# Design review: a nanobody against an amino acid adenylation protein

The target is an amino acid adenylation protein from Gammaproteobacteria, or possibly one domain of it.

Target sequence: MKYQFCTTNALTKWLKTDLPRLPAEPGKQVGVNSITSTAEQMSWQLHIIENSYGSWHKTIIATEANSRFTVFIPVDLLMTPDQLTKRLQMEWQYVLAETLQLHSDMPRSDIAFLLSNLSDVSFETEWVKNTDLSVNGHIGDAGLWLTQTLADKRRAELSPELALELAVYLNTQPKRVQKKARFIPAEKLLEYCHTLDGAGQPSTQDEKCTDLLQPGGNVVYLKDFKP

Starting nanobody sequence: QVQLAETGGGLVQPGGARTLSCAASESEYPIIVMGWYRQAPGKPRELVAEIEDDGTTDYGDSLKGRFTISRDNAANTVNLQMNNLAPEDTALYYCNATQKPYGRTIFYWGQGTQVTVSS

Predicted starting complex, target first:
């Protein structure tokens, strides 16, 4: 599996790192490709904002390409791409787990198995300069909502607790892309996660993974792995 | 990070008993849930028992009545008393612990301890 982290110009500048541009499709400009998550690649659009006008406090907003699942990463100090990779990976899984605990009938043990199975998925990381305009429009709306929320609370700093609370709320709100049916980001991301656990470790009677995933709307976890 | 140390695994005759113990390392945040999971060869990992810091327990459906979980909050230790063991109880037994710093649920896993019930 691969993470594809796509950065806006603003975030690339903040990282102070030279990132390759995502190659263009025919007839399009380099760095403005549409992004999609697949069985082999999980694609995210990333952007950075100031928490309020003139504030030193900043927030990285990350949105998963298919589900529009969104997380908020408060940042005050520069981070390397490697540090940010670890932070993003932890945060989206924590937000998903908390969302499932609060807003689904999923037992705590099943959430623990989900995260254990995800931890067994080997991720390589690719950092590229690219802005999917549709996904980044969604980030823009989330960013405006975040800055207004902080202003209403008379706060410049986004606390870890508030970042989690806002992400859980946002990811349970109905979304629509173009004129397609509405969907819930957390539900769509969960469906995607069930497609990923097919890469687990083999066992002699096997992979539990064969016990876990069913076609036709039924989803079964494929495997259990180390935390 | 919390580290989990499991003890008490080994070979047991059918009908025998065994106690598993797991100690969690000290941490700044309280451990809200501790428990035991198991994985038999070729089967998915399943819940055996879990216990909250308030003493509330939950047991796997097929395991009630034979297994008892207990917890010492001061020592951050969870024990699983297993009675009337059968060959189908042969599995790798994992300790699990849960923290919730800043509202984020973090699950920790032990390395596992083998329990083998030989006929």
């Amino acid at each position: 599996m691969k993470y594809q982290f796509c950065t806006t110009n603003a975030l690339t500048k903040w990282l102070k790192t030279d990132l390759p541009r995502l190659p263009a499709e025919p007839g399009k400009q380099v760095g403005v490709n549409s992004i999609t998550s697949t069985a082999e690649q999980m694609s995210w659009q990333l952007h950075i904002i100031e928490n309020s006008y003139g504030s030193w406090h900043k927030t990285i907003i990350a949105t998963e390409a298919n589900s529009r699942f969104t997380v908020f990463i408060p940042v005050d100090l520069l981070m390397t791409p490697d540090q940010l990779t670890k932070r993003l990976q932890m945060e989206w899984q924590y937000v998903l787990a908390e969302t499932l605990q609060l807003h689904s009938d999923m037992p705590r043990s099943d959430i623990a198995f989900l995260l254990s199975n995800l931890s067994d998925v080997s991720f390589e990381t690719e950092w590229v300069k690219n802005t999917d305009l549709s996904v980044n429009g969604h980030i823009g709306d989330a960013g405006l909502w975040l800055t207004q929320t902080l202003a209403d609370k008379r706060r410049a700093e986004l606390s870890p607790e508030l970042a989690l609370e806002l992400a859980v709320y946002l990811n349970t709100q109905p979304k629509r892309v173009q004129k397609k049916a509405r969907f819930i980001p957390a539900e769509k991301l969960l469906e995607y996660c069930h497609t990923l656990d097919g890469a687990g470790q083999p066992s002699t009677q096997d992979e539990k993974c064969t016990d876990l995933l069913q076609p036709g709307g039924n989803v079964v976890y494929l495997k259990d792995f180390k935390p | 990070q919390v580290q989990l140390a499991e003890t008490g695994g080994g070979l047991v005759q059918p009908g025998g008993a065994r106690t598993l113990s797991c100690a969690a390392s000290e941490s700044e945040y309280p451990i809200i849930v501790m428990g035991w999971y198991r994985q038999a060869p070729g089967k998915p990992r399943e819940l055996v028992a879990e216990i909250e810091d308030d003493g509330t327990t939950d047991y796997g459906d097929s395991l009630k009545g034979r297994f008892t979980i207990s917890r010492d909050n001061a020592a951050n230790t969870v024990n699983l008393q297993m009675n009337n063991l059968a060959p189908e109880d042969t599995a790798l037994y994992y300790c699990n612990a849960t923290q919730k710093p800043y509202g984020r649920t973090i699950f920790y896993w032990g390395q596992g301890t083998q329990v083998t019930v030989s006929s």

All structures and binding outcomes here are computed predictions, and none comes from an experiment.

## CDR3 against the target's helices

Round 1 makes the swap F107L in the binder's CDR3, with residues numbered sequentially along each chain. The variant's predicted interaction loses a great deal of strength against the starting design, which remains the running best. The binder's F107 rests against target R108, I111, A112 and L115, a largely nonpolar stretch of helix. With leucine there, the binder cannot be placed reliably on the target. Leucine is also hydrophobic, so the patch probably needs the size or flat face of the aromatic ring.

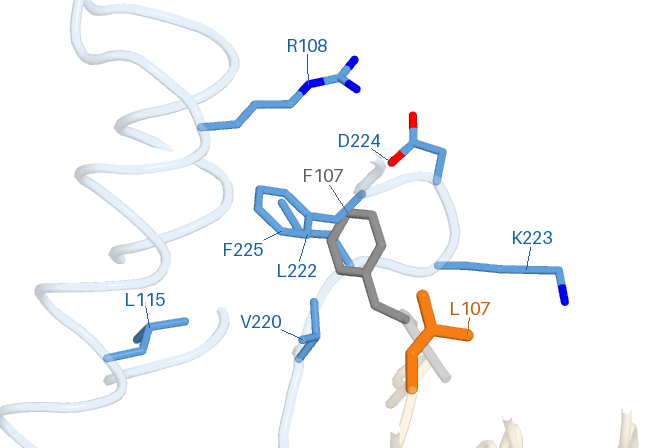
F107L is shown with the old side chain in gray, the new one in orange and target residues, including R108 and L115, in blue. In every panel, a dashed line is a polar contact in that particular model; only those that persist from model to model count as bonds in the text.

Round 2 tries K100R, also in CDR3. The predicted outcome for engagement of the target is a large loss. The binder's K100 forms a salt bridge with target E98, while the arginine variant has no dependable binding mode. Since the positive charge is preserved, the likely difficulty is shape: arginine's broad guanidinium group may not fit where lysine's compact amine does.

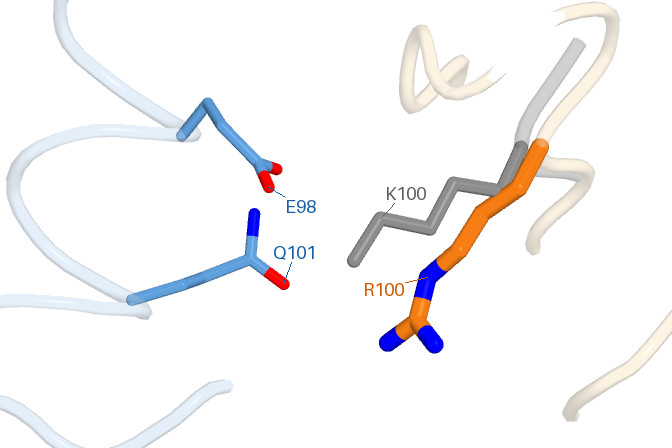
K100R is laid onto the earlier design's pose beside target E98 and Q101.

Round 3 introduces T98V/T105V in CDR3, and the binder's predicted affinity falls sharply. Beforehand, binder T98 only grazes target R108, while binder T105 lies against target Q101 and hydrogen-bonds to it. Afterwards, the complex is too uncertain to interpret. Valine has nearly the shape of threonine but lacks its hydroxyl, so losing the bond to Q101 is a plausible cause, although the effects of the two swaps cannot be separated.

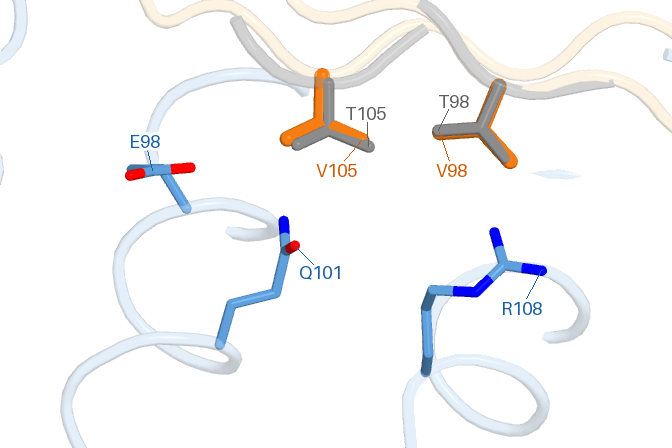
T98V/T105V is overlaid on the earlier pose, with target E98, Q101 and R108.

## CDR1 and CDR3 in and around the contact surface

Round 4 shortens a CDR3 side chain with Q99N. The modelled interaction gains greatly in strength, and this variant becomes the running best. Neither the glutamine nor the asparagine keeps a consistent contact with the target, but the binder shifts its position. The shorter amide may alter how the loop sits, though direct contacts do not explain the gain.

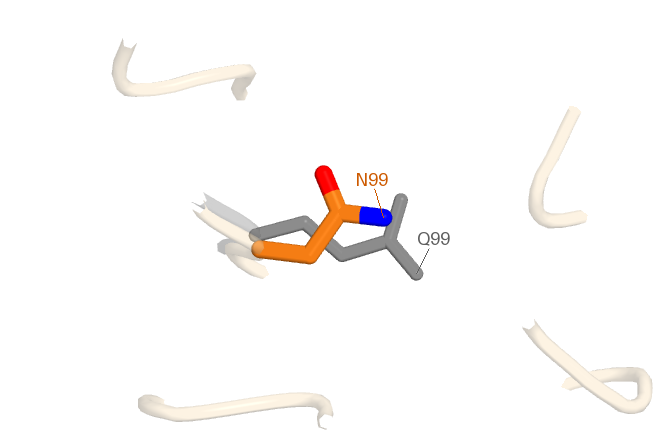
Q99N is shown with the old binder laid onto the new pose and no target residue near enough to draw.

Round 5 makes Y29F in CDR1. Predicted engagement of the target is about unchanged, so the Q99N design stays the running best. The pose moves somewhat, but neither ring has a lasting contact with the target. This is consistent with the tyrosine hydroxyl contributing little to the interface.

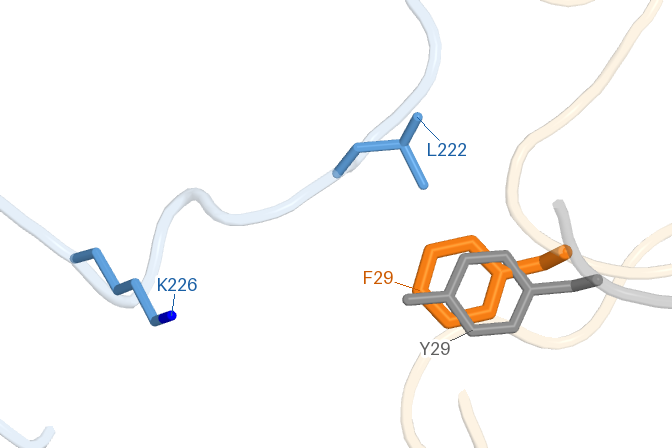
Y29F is shown with target L222 and K226.

Round 6 puts Y102W/G103Y into CDR3, and the computed affinity drops steeply. In the running best, binder Y102 leans on target P160 and E161, and binder G103 makes glancing contact with target E98 and L164. The variant yields no trustworthy placement. Two larger side chains may crowd this part of the loop, or the loop may need glycine's backbone freedom, but neither swap is tested alone.

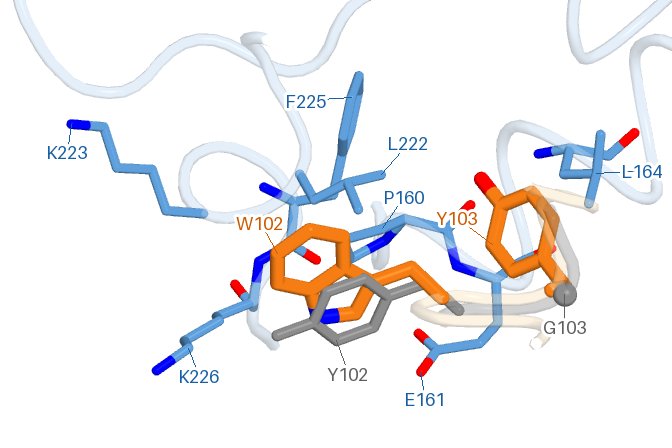
Y102W/G103Y is laid onto the earlier pose, with target residues including P160, E161 and L164.

Round 7 combines a CDR1 swap and a CDR3 swap in Y29F/T98S. The predicted interaction gains strength over the running best, and both swaps are carried forward with Q99N. Binder residue 29 still has no regular partner on the target. Binder T98 already hydrogen-bonds to target R108 in the Q99N design, and serine keeps that bond. Because Y29F alone makes little difference, the gain appears to come from T98S, at least in the presence of F29. Dropping the methyl group may let the hydroxyl sit more comfortably, but the contacts themselves show no difference.

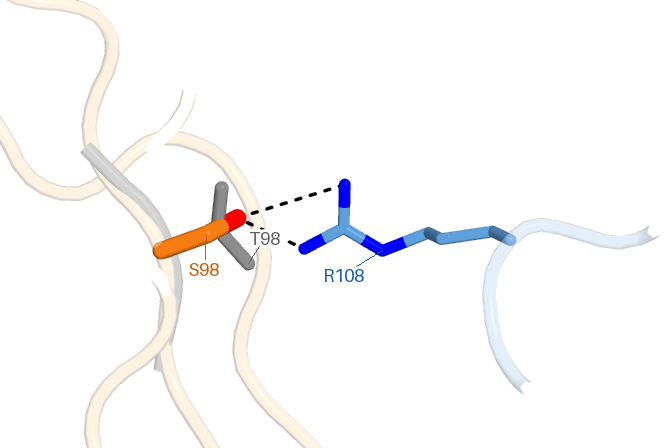
T98S is shown beside target R108, with the old binder laid onto the new pose.

## The surfaces around target R108, P160 and Y94

Round 8 introduces S98Q, and the binder's expected affinity falls far below that of the running best. The serine's hydrogen bond to target R108 disappears, glutamine finds no stable contact in its place, and the binder adopts a different pose. Glutamine can form hydrogen bonds too, but its longer side chain probably puts the polar group in the wrong place for this arginine.

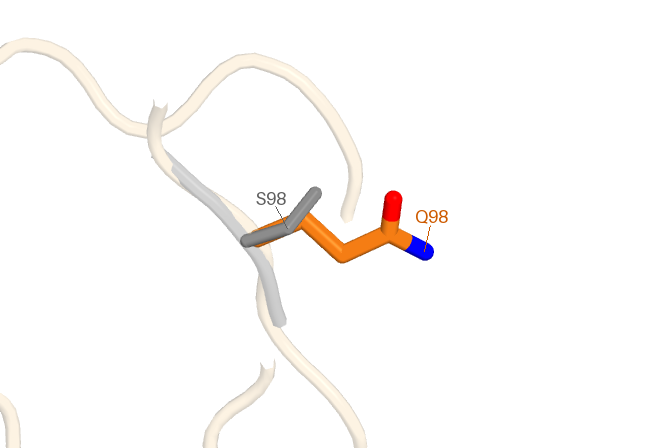
S98Q is shown with the old binder superposed on the new pose and no target residue within drawing range.

Round 9 tries V33G/Y102Q, spanning CDR1 and CDR3. The result for modelled engagement is a heavy loss. Binder V33 sits against target R108, which glycine only brushes. At binder position 102, glutamine keeps the tyrosine's contact with target P160 but loses the one with E161, and the pose shifts. Both swaps remove packing surface, so either or both could be responsible.

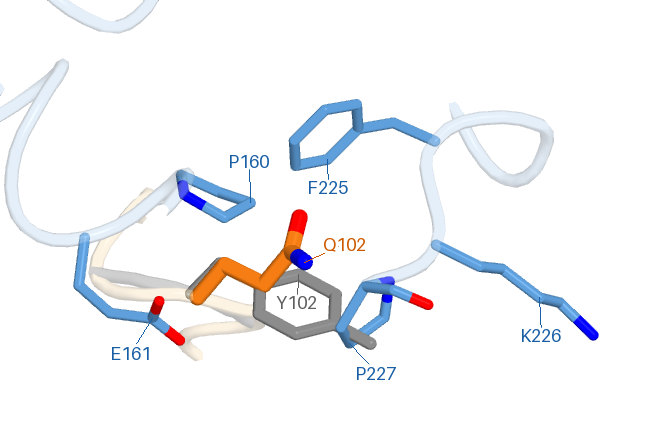
Y102Q is shown with target residues including P160 and E161, with the old binder laid onto the new pose.

Round 10 makes I106P/Y108V in CDR3. The variant's computed interaction is much weaker than that of the running best. Binder I106 nestles against target Y94 and C209, whereas binder Y108 just reaches target T210. No reliable arrangement emerges for the variant. Proline would both reduce the hydrophobic contact and constrain the backbone next to binder F107, which makes it a reasonable suspect, but Y108V may contribute as well.

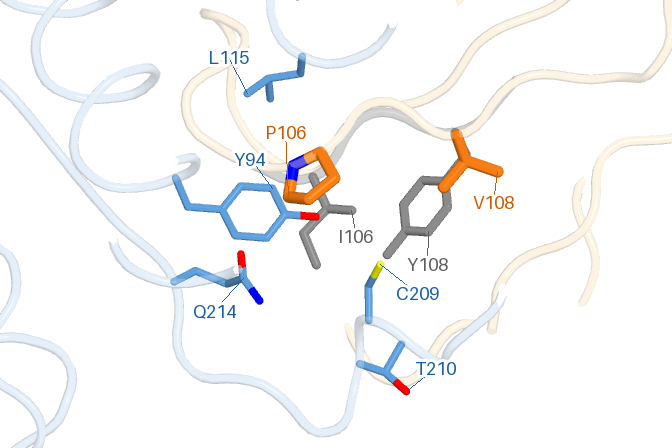
I106P/Y108V is overlaid on the earlier pose, with target residues including Y94, C209 and T210.

Round 11 brings in R104V, and predicted affinity falls by a wide margin. The binder's R104 forms a salt bridge with target E91, hydrogen-bonds to the backbone of target P160 and lies along target Y94 and L164. It also sits near the like charge of target R87. Valine would remove that possible repulsion, yet the variant has no convincing pose. Arginine's reach and polar contacts seem to be worth much more than the nearby charge costs.

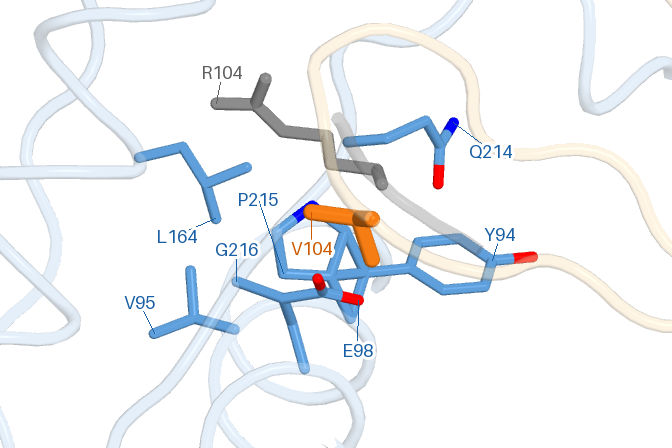
R104V is laid onto the earlier pose among target residues including Y94, V95, E98 and L164.

Round 12 replaces two CDR3 aromatics with Y102A/F107M. The predicted effect on engagement is a large loss, and the binder's position becomes uncertain. Alanine lacks the ring that meets target P160 and E161, and methionine offers a flexible chain to the patch formed by target R108, I111, A112 and L115. The result fits a preference for rings at both positions without showing which swap matters more.

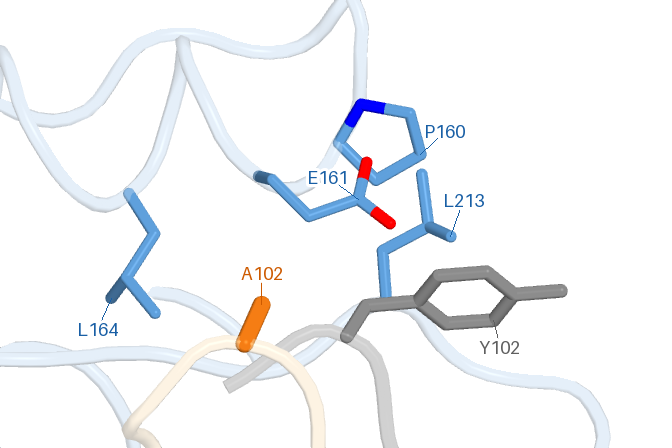
Y102A is overlaid on the earlier pose, with target P160, E161, L164 and L213.

## CDR2 and the charged partners of CDR3

Round 13 makes D58N in CDR2. The modelled interaction gains strength, and the swap joins Y29F, T98S and Q99N in the running best. Neither aspartate nor asparagine holds a persistent contact with the target, although the pose shifts. Removing a negative charge could ease the approach to a site bearing several glutamates, but no direct contact accounts for the improvement.

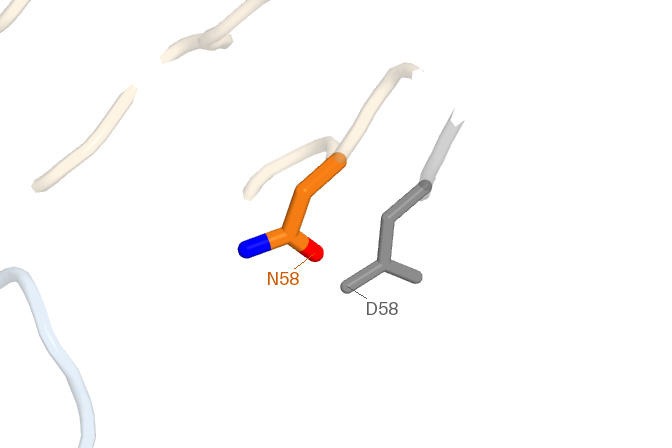
D58N is shown with no target residue close enough to appear.

Round 14 introduces S98T/Y102D in CDR3, and the expected affinity drops sharply. Threonine at binder position 98 keeps the hydrogen bond to target R108 and adds some packing against it. Aspartate at binder position 102 still touches target P160, but places a negative charge beside target E161, where the tyrosine makes a packing contact. Repulsion is a likely contributor. However, S98T also reverses a swap from the gain in round 7, so the loss cannot be assigned to aspartate alone.

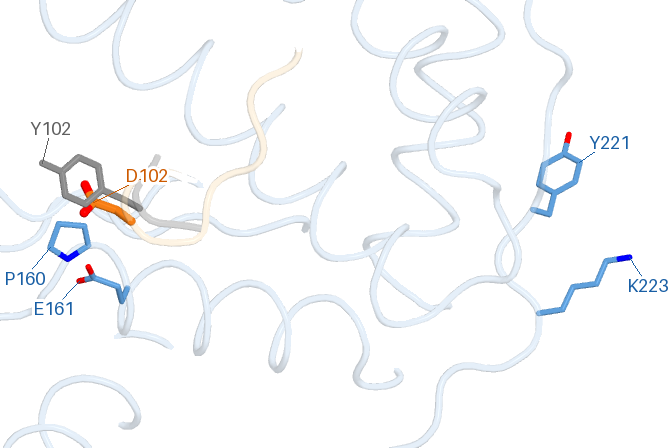
Y102D is shown with target P160, E161, Y221 and K223.

Round 15 tries S98R. Computed engagement of the target suffers a large loss. The serine that hydrogen-bonds to target R108 gives way to a long, positively charged side chain, and the binder no longer settles into a credible pose. Repulsion between the arginines may play a part, but neutral glutamine also fares badly here, which suggests that size is a shared problem.

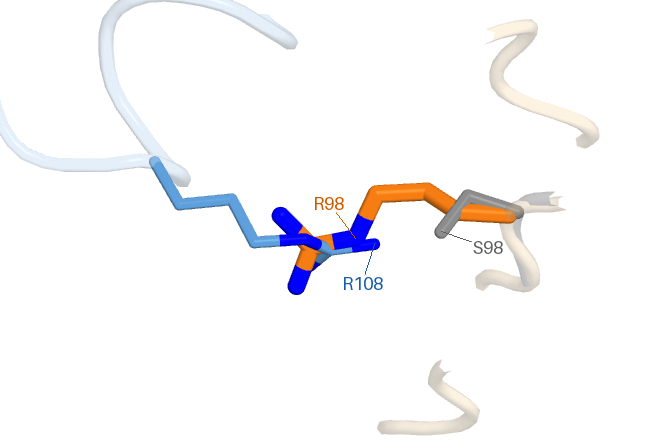
S98R is laid onto the earlier pose next to target R108.

Round 16 makes R104Y. The variant's predicted interaction loses much of its strength against the running best. Tyrosine stays in contact with target Y94 and L164, and it both touches and hydrogen-bonds to target E91. It gives up the salt bridge to E91 and the contacts with target P160, including the backbone hydrogen bond. As the pose shifts, binder T105 gains a hydrogen bond to target E98 and packing against target Q101, but these do not make up the difference. Together with R104V, this suggests that the site needs arginine's charge and reach as well as its packing.

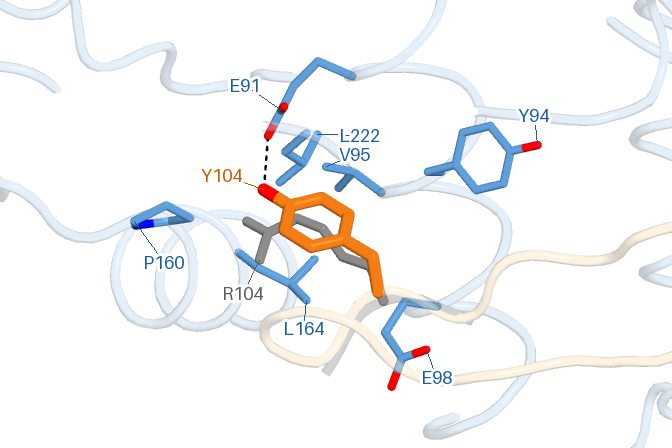
R104Y is shown with target residues including E91, Y94, P160 and L164, with the old binder laid onto the new pose.

## The interface as a whole

The best design overall is the one from round 13, which carries Y29F/D58N/T98S/Q99N. It is predicted to bind far better than the starting nanobody, and its interface is modelled with confidence.

Final nanobody sequence: QVQLAETGGGLVQPGGARTLSCAASESEFPIIVMGWYRQAPGKPRELVAEIEDDGTTNYGDSLKGRFTISRDNAANTVNLQMNNLAPEDTALYYCNASNKPYGRTIFYWGQGTQVTVSS

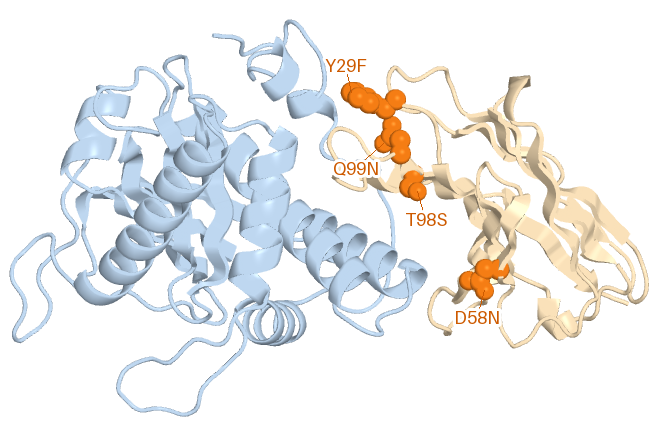
The whole final complex is shown with the target in pale blue, the binder in pale orange and the side chains of Y29F/D58N/T98S/Q99N as orange spheres.

The predictions favor an interface carried mainly by CDR3, with positive side chains matched to the target's glutamates. That means lysine at binder position 100 for target E98, and arginine at 104 for target E91 and the backbone of P160. They also favor phenylalanine at binder position 107, against the patch around target I111, A112 and L115. Binder Y102, G103, T105 and I106 look worth keeping, supplying a ring against target P160 and E161, a flexible backbone, a hydroxyl for target Q101 and a hydrophobic contact with target Y94, respectively. The evidence for those positions comes only from paired swaps.

Beside target R108, the predictions favor a small hydroxyl side chain at binder position 98, with serine the best of those tried. Binder V33 also rests against that arginine, and binder E50 forms a salt bridge with it. In the binder's framework, Y37 meets target S109 and F113, and R45 meets F113 as well. E50, Y37 and R45 are never varied, so their importance is untested.

The modelled losses argue against long side chains at binder position 98, against replacing K100, R104 or F107 even with similar residues, and more tentatively against an acid at 102 or a proline at 106. The predicted gains come from small changes that preserve the main contacts, including asparagines at binder positions 58 and 99, which make no sustained contact with the target themselves.